The target was the ADF-H domain of Twinfilin-1 from Saccharomyces cerevisiae.

Target sequence: PLSLTFRVNSEKPINEILDSEGKNLIIFQIDPSNETIQIVQSDTCPSVDELYIDLPGPSYTIFRQGDSSFFIYSCPSGSKVKDRMIYASNKNGFINYLKNDQKIAFSKVVEIGDFVELDKSLLMATNK

Starting antibody Fv, with heavy (HC) and light (LC) chains each numbered sequentially: VH: EVQLVQSGAEVKKPGESLKISCKGSGYDFIYALFGWVRQMPGKGLEWMGIILPVYSDARYSPSFQGQVTISADKSITTAYLQWSSLKASDTAMYYCARIEEDTGDIYWGQGTLVTVSS VL: DIVMTQTPLSSPVTLGQPASISCRSSQSLLNLRGNNDLSWLQQRPGQPPRLLIYDATNRASGVPDRFSGSGAGTDFTLKISRVEAEDVGVYYCMQAYTVSHTFGGGTKVEIK

Folding the sequences together gives this model.
Amino acid sequence: PLSLTFRVNSEKPINEILDSEGKNLIIFQIDPSNETIQIVQSDTCPSVDELYIDLPGPSYTIFRQGDSSFFIYSCPSGSKVKDRMIYASNKNGFINYLKNDQKIAFSKVVEIGDFVELDKSLLMATNK
Amino acid sequence: EVQLVQSGAEVKKPGESLKISCKGSGYDFIYALFGWVRQMPGKGLEWMGIILPVYSDARYSPSFQGQVTISADKSITTAYLQWSSLKASDTAMYYCARIEEDTGDIYWGQGTLVTVSS
Amino acid sequence: DIVMTQTPLSSPVTLGQPASISCRSSQSLLNLRGNNDLSWLQQRPGQPPRLLIYDATNRASGVPDRFSGSGAGTDFTLKISRVEAEDVGVYYCMQAYTVSHTFGGGTKVEIK
């Protein structure tokens, strides 16, 4: 587990996006040149069946449904080797930042390669 | 211009430790990918592993996992390959490589000959 | 690991004649950028490897145009249009699609 080495570059706190704006989907990518983690998409996704991540490389995603929050680490086949290593190395640090700084705890951390590999039943297992 | 300079040839006995080096120059060292390649006498090239120095986190080909340690020292722009206990079968030429995925380039060190004999 | 199968093992050629080397991978090397993560390397006797071709088809800087790469997916070819004396050596394909890179077994090109 490595410490977060990248600065999160967001105009608003991530918990504000989720709580105040009604977004339940935030997708992040790392910008190694600026040493930042950036929001590349935020959205309202009505159900897990409509969840869709189509990016040309690795990403981190927050997805909320009900009272459950999920962290999805996607690392598609064919991603640059350097990117695969960068995202793997920053994952735990970013989760800790979200927990400690943004007060966002996750019911599950899901790791996938290509998005089609996502077992969506994992995102529906916990509900209030 | 990127140059990789490896440490000199080594003659060792089985059971001894060894750490060989590959010093990079020119480009941003900490975000460059560095690999190590073994070539046993008269044999082909074998990829041993890769390191991204900024995280000091190395990844190994399966047959080398647990057999060697790959590391880097960011402050002197140097990657390392290390054995805790050499075997005669470690006798080989070892090359370091810097991989530039964005441009497709691969830069090679001159090689370090390691000879392990009783 | 991705298995790289290289043929022939040895390619004796007459000076000035072409040589052709085949490389097959156990899975597709086509990456998300639309490139094939396949390189061709030359190793002259007593020397370190030298990059000839990257992304399956692109010549590296300083590589003569008699060297060309072709192919996609799982099947790749290196051609030398007219073999010269300095082309003697061993040629390797290498995949860089996965973190654990792998080499083909090598093809020795020699003058007969």

All structures and effects on binding were computed with a model, and none was measured.

The first candidate, HC Y55N + LC L32N + LC A96F, left predicted affinity about level with the starting design, which remained the reference. The shorter HC N55 hydrogen-bonded to target S89 but gave up the tyrosine's bonds to target T5 and N90 and its packing against I86. LC N32 exchanged nonpolar contact with target P56 and P76 for hydrogen bonds to the P56 backbone and S79, while LC F96 hardly reached the target. New polar contacts may have offset the lost packing.

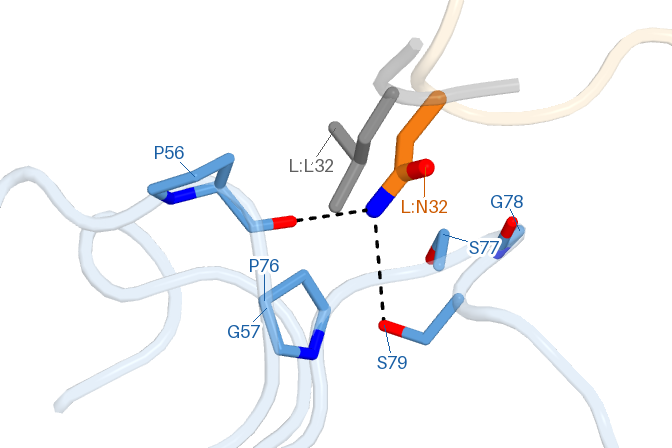
LC L32N near target P56, P76, G78 and S79, with the old side chain gray, the new one orange and target residues blue. Dashes in these pictures mark polar contacts in a single prediction; the text goes by what most predictions agree on, which may be fewer bonds.

With HC I50L + HC Y55I, predicted affinity rose slightly, and this candidate became the reference. Both changes lay in CDR-H2. HC L50 rested against target M85, as the isoleucine had. HC I55 lost the tyrosine's hydrogen bonds but reached target F6 and M85 while keeping I86 and S89. A compact, branched hydrocarbon plausibly suited this largely nonpolar patch, although neither change was tested alone.

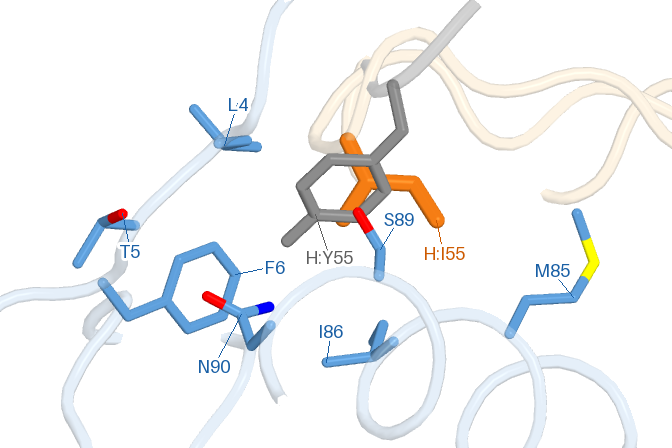
HC Y55I among target F6, M85, I86, S89 and N90.

HC V54I + HC E101W caused a large fall in predicted affinity and was discarded. No reliable bound structure emerged. In the reference, HC V54 touched target F6 and E35, and HC E101 in CDR-H3 hydrogen-bonded to the backbone of target V81 and K82. A carboxylate readily accepts bonds from backbone amides, which a bulky indole cannot do, so losing the glutamate seemed the likelier cause.

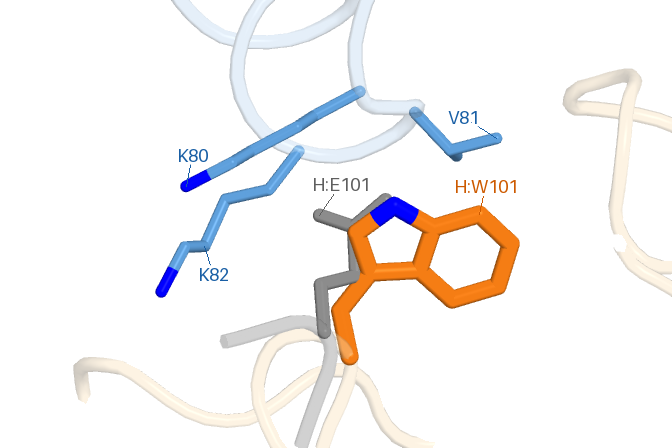
HC E101W beside target K80, V81 and K82.

Predicted affinity barely moved with HC Y31R + HC V54H + HC R59M, and the reference stood. In CDR-H1, HC R31 replaced the tyrosine's hydrogen bond to target E35 with a salt bridge, and HC H54 bonded to the same glutamate. HC M59 kept the contact with target M85. Meanwhile HC L52 parted from target M85 and HC I55 from target F6, perhaps cancelling any polar gain.

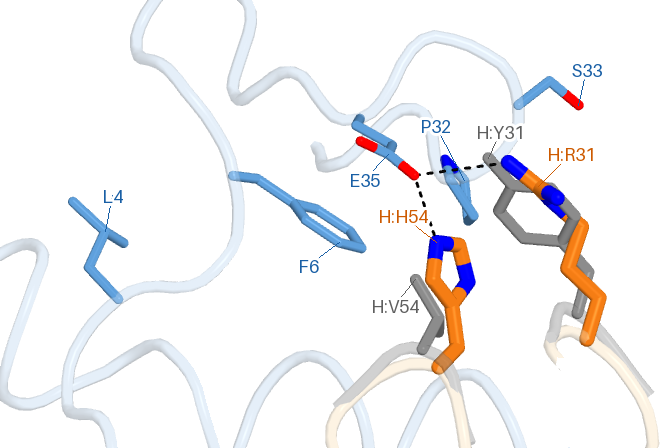
HC Y31R and HC V54H with target F6, P32 and E35.

For HC I55Y + LC R33E + LC A96P, predicted affinity probably fell, and the changes were not kept. LC E33 turned a like-charge encounter with target K80 into a salt bridge, but HC D102 lost its own bridge to that lysine. HC Y55 regained a hydrogen bond to target N90 at the expense of packing against F6 and M85, a possible source of the decline. LC P96, like the alanine, only grazed target V81.

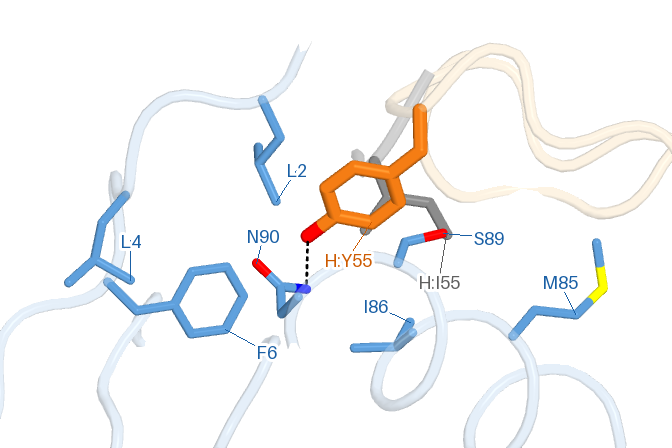
HC I55Y with target L2, F6, M85, I86 and N90.

HC Y31Q + LC N36S made no appreciable difference to predicted affinity and did not replace the reference. HC Q31 preserved the hydrogen bond to target E35 and the main-chain bond to target K82, and added a side-chain bond to that lysine. LC position 36 had no lasting contact in either form. An amide thus appeared an adequate substitute for the aromatic ring at this polar site.

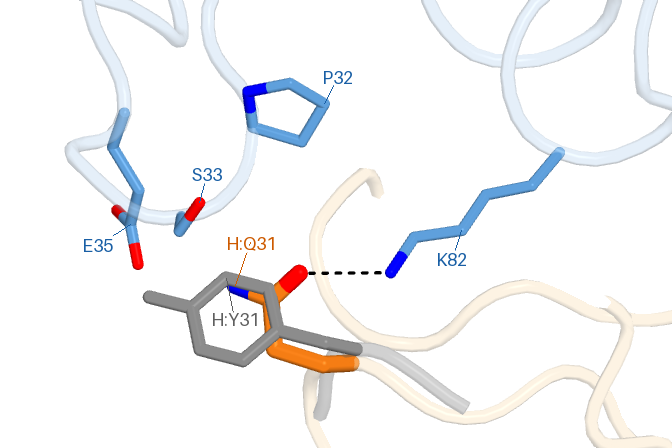
HC Y31Q beside target P32, S33, E35 and K82.

The candidate LC R33Q + LC Y97L + LC V99I also held predicted affinity steady, leaving the reference in place. In CDR-L3, LC L97 lost the tyrosine's packing on the target loop at S77 and G78, along with its hydrogen bond to the G78 backbone. The larger LC I99 added target R84 to its contacts with V81 and M85, and LC Q33 removed a positive charge near target K80. These effects may have balanced.

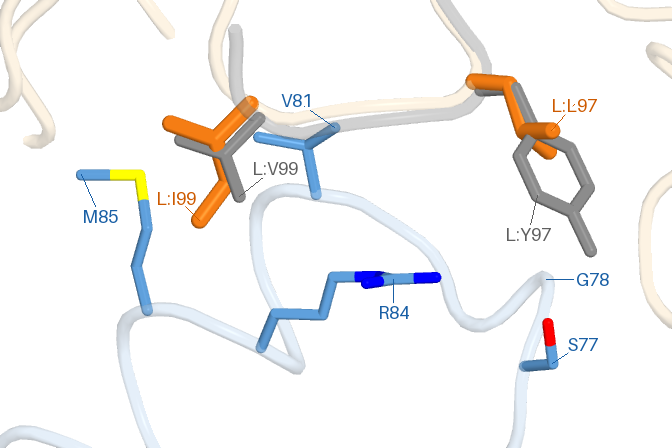
LC Y97L and LC V99I with target S77, G78, V81, R84 and M85.

Predicted affinity fell sharply with HC I55G + LC T98L, which was set aside. Having no side chain, HC G55 gave up the packing against target F6, M85, I86 and S89, and nearby HC L52 also lost target M85. LC position 98 stayed at the fringe of the interface. The uncovered nonpolar patch, perhaps together with a more flexible loop, was the most plausible explanation.

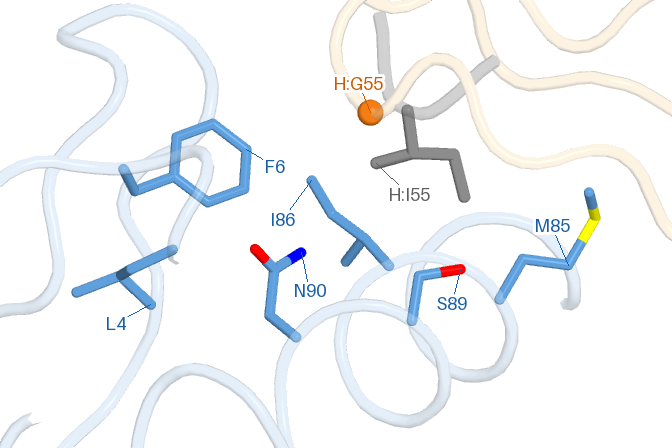
HC I55G facing target F6, M85, I86 and S89.

HC L50F + HC I55H + HC R59I sent predicted affinity far below that of the reference, which was retained. HC F50 contacted target V81 instead of M85, while HC I59 stayed on target M85. The more polar HC H55 bonded to target N90 but left F6, M85 and I86. LC L32 also lost its main-chain bond to target G78, suggesting that the reshaped CDR-H2 disturbed the seating of both chains.

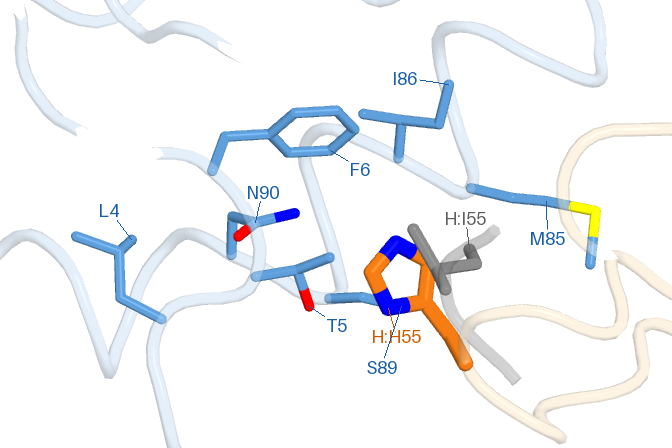
HC I55H among target T5, F6, M85, S89 and N90.

With HC I30H + HC L50M + LC V99F, predicted affinity fell and the reference was unchanged. LC V99 had fitted against target V81 and M85, whereas the phenylalanine only brushed V81 and R84, as though the ring were too large for the site. HC M50 touched both target V81 and M85, and HC H30 lost a marginal contact with target E35. Its neighbour HC Y31 also lost the hydrogen bond to that glutamate.

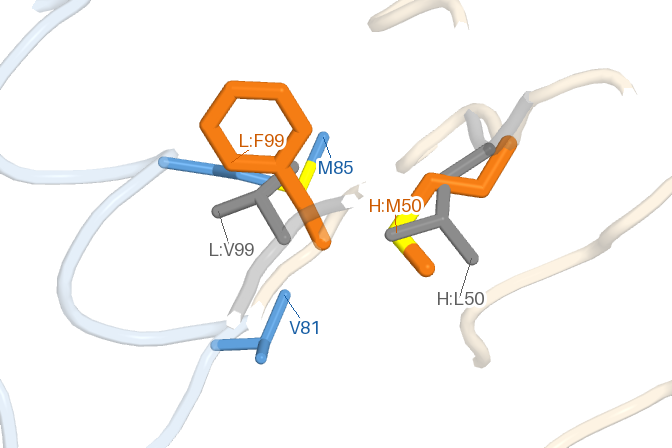
HC L50M and LC V99F beside target V81 and M85.

HC V54L + HC D105S + LC V99T raised predicted affinity and became the new reference. The contacts did not explain the gain. HC L54 lay against target E35 without the valine's contact with F6, LC T99 kept target V81 but lost M85, and HC position 105 had no stable partner on the target before or after. No single change could be given the credit.

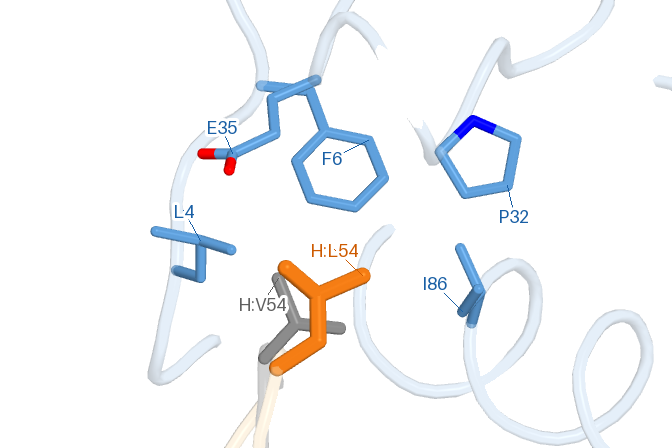
HC V54L near target F6, P32, E35 and I86.

A slight further rise in predicted affinity accompanied HC Y31Q + HC F34Y + LC A96P, and all three changes were carried forward.

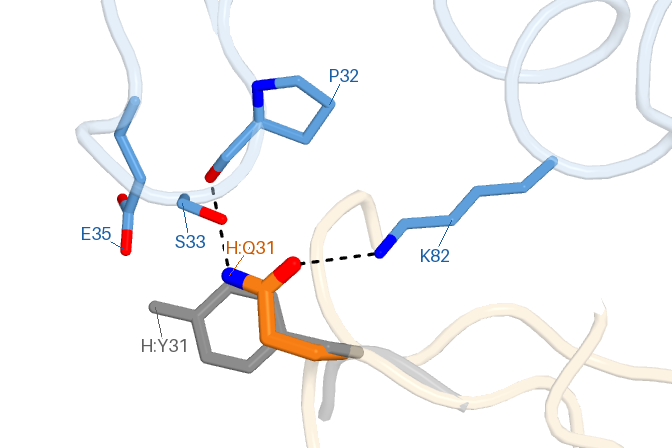
HC Y31Q with target P32, S33, E35 and K82 around it.

HC L54V + HC I55Y + LC R33K produced a steep fall in predicted affinity and was rejected. HC V54 lost the leucine's contacts with target F6, P32 and E35, while HC Y55 moved off target F6 and M85 toward L2 and S89. LC K33 scarcely reached target K80. Neither CDR-H2 position now covered target F6, which may have contributed, as may the hydrogen bonds lost by HC Q31.

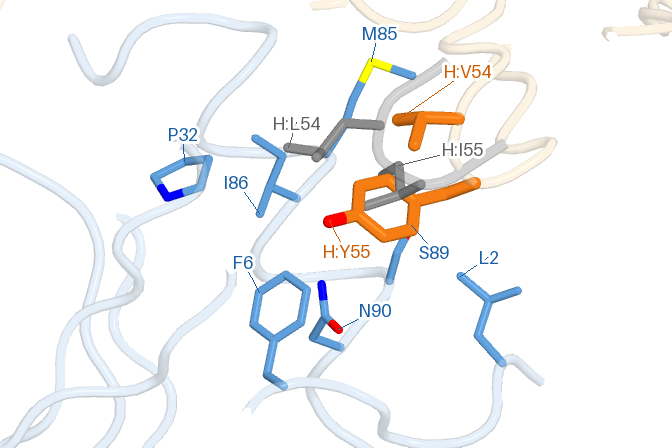
HC I55Y and HC L54V with target F6, P32, M85, I86 and S89.

Under HC F29D + HC L54V, predicted affinity dropped, so the reference stayed. The shorter HC V54 only skimmed target T5 and E35, and HC Q31 lost its bond to the target P32 backbone and its main-chain bond to K82. HC position 29 made no regular contact with the target, but a phenylalanine there commonly supports CDR-H1 from within, and a charged replacement may have unsettled the loop.

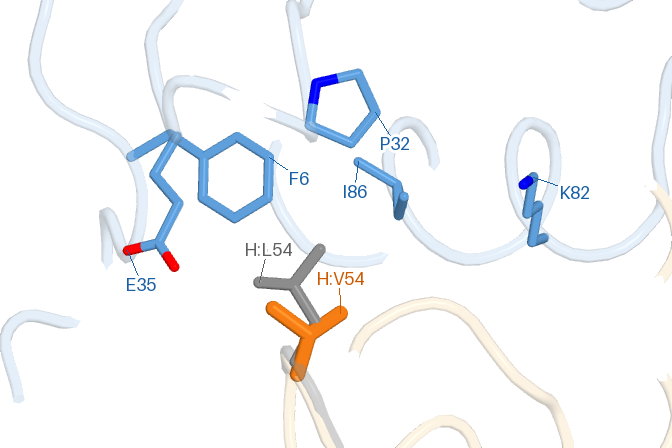
HC L54V beside target F6, P32 and E35.

HC L54Y + HC E101Y + HC D102T lowered predicted affinity greatly and was not adopted. The complex could not be modelled with confidence, so the new contacts were unknown. The changes removed the carboxylate of HC E101, which had bonded to the target backbone at V81 and K82, and that of HC D102, which had paired with target K80. The result again implicated the acidic CDR-H3, although added bulk at HC position 54 could also have mattered.

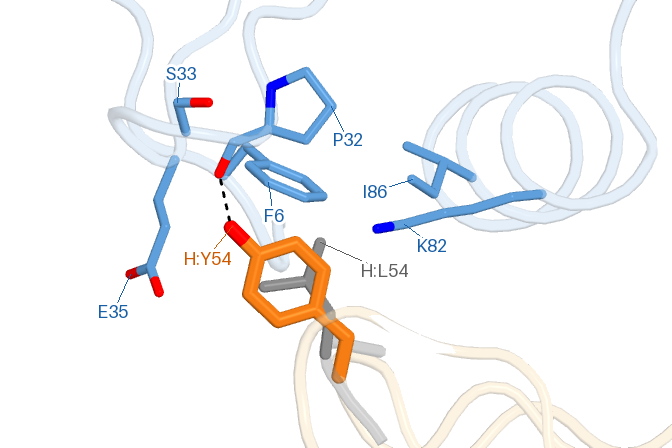
HC L54Y among target F6, P32, E35, K82 and I86.

HC Q31Y + HC L54V + LC T99V left predicted affinity essentially unchanged, and the reference was kept. HC Y31 bonded to target E35 again, HC V54 touched target F6 and E35, and LC V99 recovered target M85. Valine was therefore tolerated at HC position 54 in this setting, which suggested that the earlier falls involving HC L54V depended on the accompanying changes.

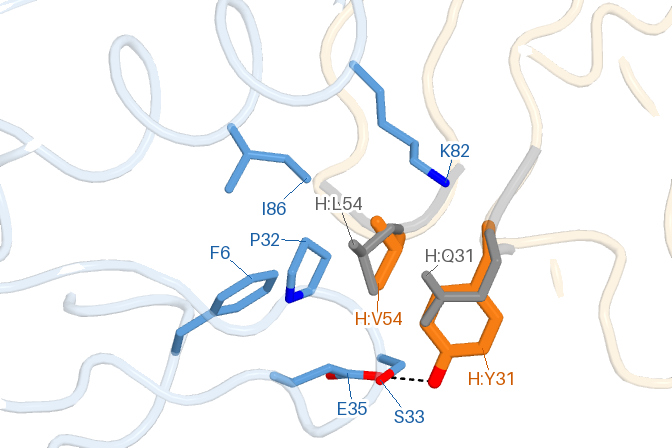
HC L54V and HC Q31Y near target F6, P32, E35 and K82.

With HC Q31Y + HC I55V + HC E100D, predicted affinity was about that of the reference, which remained in place. HC V55 held target F6 and I86 and traded M85 for S89. HC Y31 bonded to target E35 and kept the main-chain bond to K82, while HC position 100 had no consistent target contact. A smaller branched side chain seemed sufficient to cover the nonpolar patch.

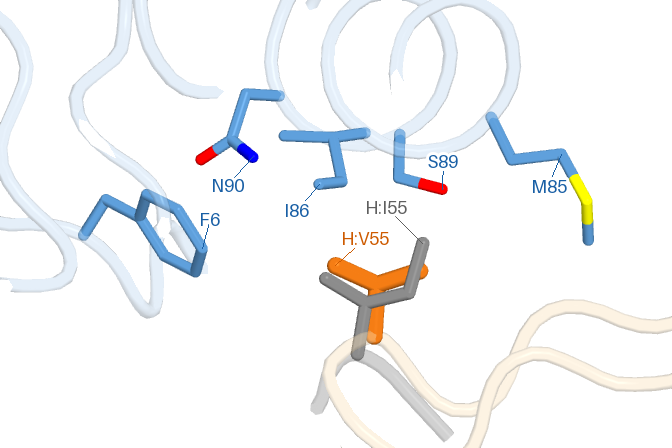
HC I55V facing target F6, M85, I86, S89 and N90.

HC I55V + LC R33E neither raised nor lowered predicted affinity appreciably and was not carried forward. HC V55 again sat against target F6, I86 and S89. LC E33 formed a salt bridge with target K80, but HC E101 lost its packing against that lysine. Since HC D102 already supplied a countercharge, another acid may have had little to add.

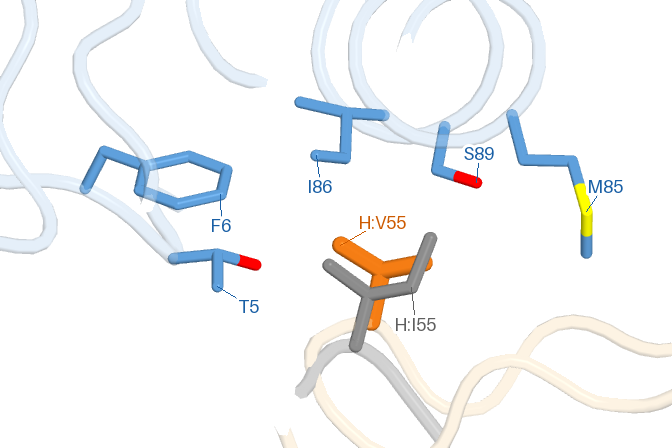
HC I55V with target T5, F6, M85, I86 and S89.

The best design overall was thus the twelfth candidate, which differed from the start by HC Y31Q + HC F34Y + HC I50L + HC V54L + HC Y55I + HC D105S + LC A96P + LC V99T. Its predicted affinity was far above that of the starting design, and its interface was modelled with confidence.

Final sequence: VH: EVQLVQSGAEVKKPGESLKISCKGSGYDFIQALYGWVRQMPGKGLEWMGLILPLISDARYSPSFQGQVTISADKSITTAYLQWSSLKASDTAMYYCARIEEDTGSIYWGQGTLVTVSS VL: DIVMTQTPLSSPVTLGQPASISCRSSQSLLNLRGNNDLSWLQQRPGQPPRLLIYDATNRASGVPDRFSGSGAGTDFTLKISRVEAEDVGVYYCMQPYTTSHTFGGGTKVEIK

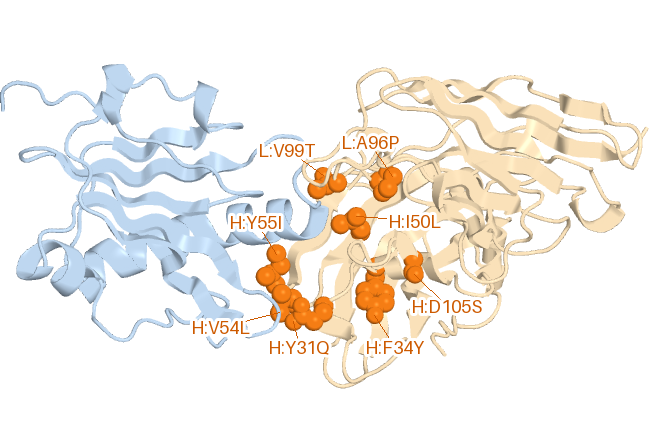
The whole final complex, with the target pale blue, the binder pale orange and the side chains that differ from the start as orange spheres.

Taken together, the predictions favored an aliphatic CDR-H2 surface over target F6 and the helical residues M85 and I86. Isoleucine or valine suited HC position 55, alongside leucines at HC positions 50, 52 and 54, though the last of these tolerated alternatives. They also favored an acidic CDR-H3, with HC E101 bonding to the target backbone at V81 and K82 and HC D102 pairing with target K80. HC position 31 accepted glutamine, tyrosine or arginine, all able to donate hydrogen bonds near target P32 and E35. LC L32 and LC Y97 covered the target loop around G78, with some room for substitution, and threonine, valine or isoleucine fitted LC position 99 against target V81.

The predictions disfavored candidates with an aromatic residue in place of HC E101, with glycine, histidine or tyrosine in place of HC I55, with phenylalanine at HC position 50 or LC position 99, or with aspartate in place of HC F29. Because changes always came in groups, each of these assignments was an inference. Candidates with new salt bridges brought no clear gain in predicted affinity, and the best ones kept both the nonpolar packing and the hydrogen bonds to the target backbone.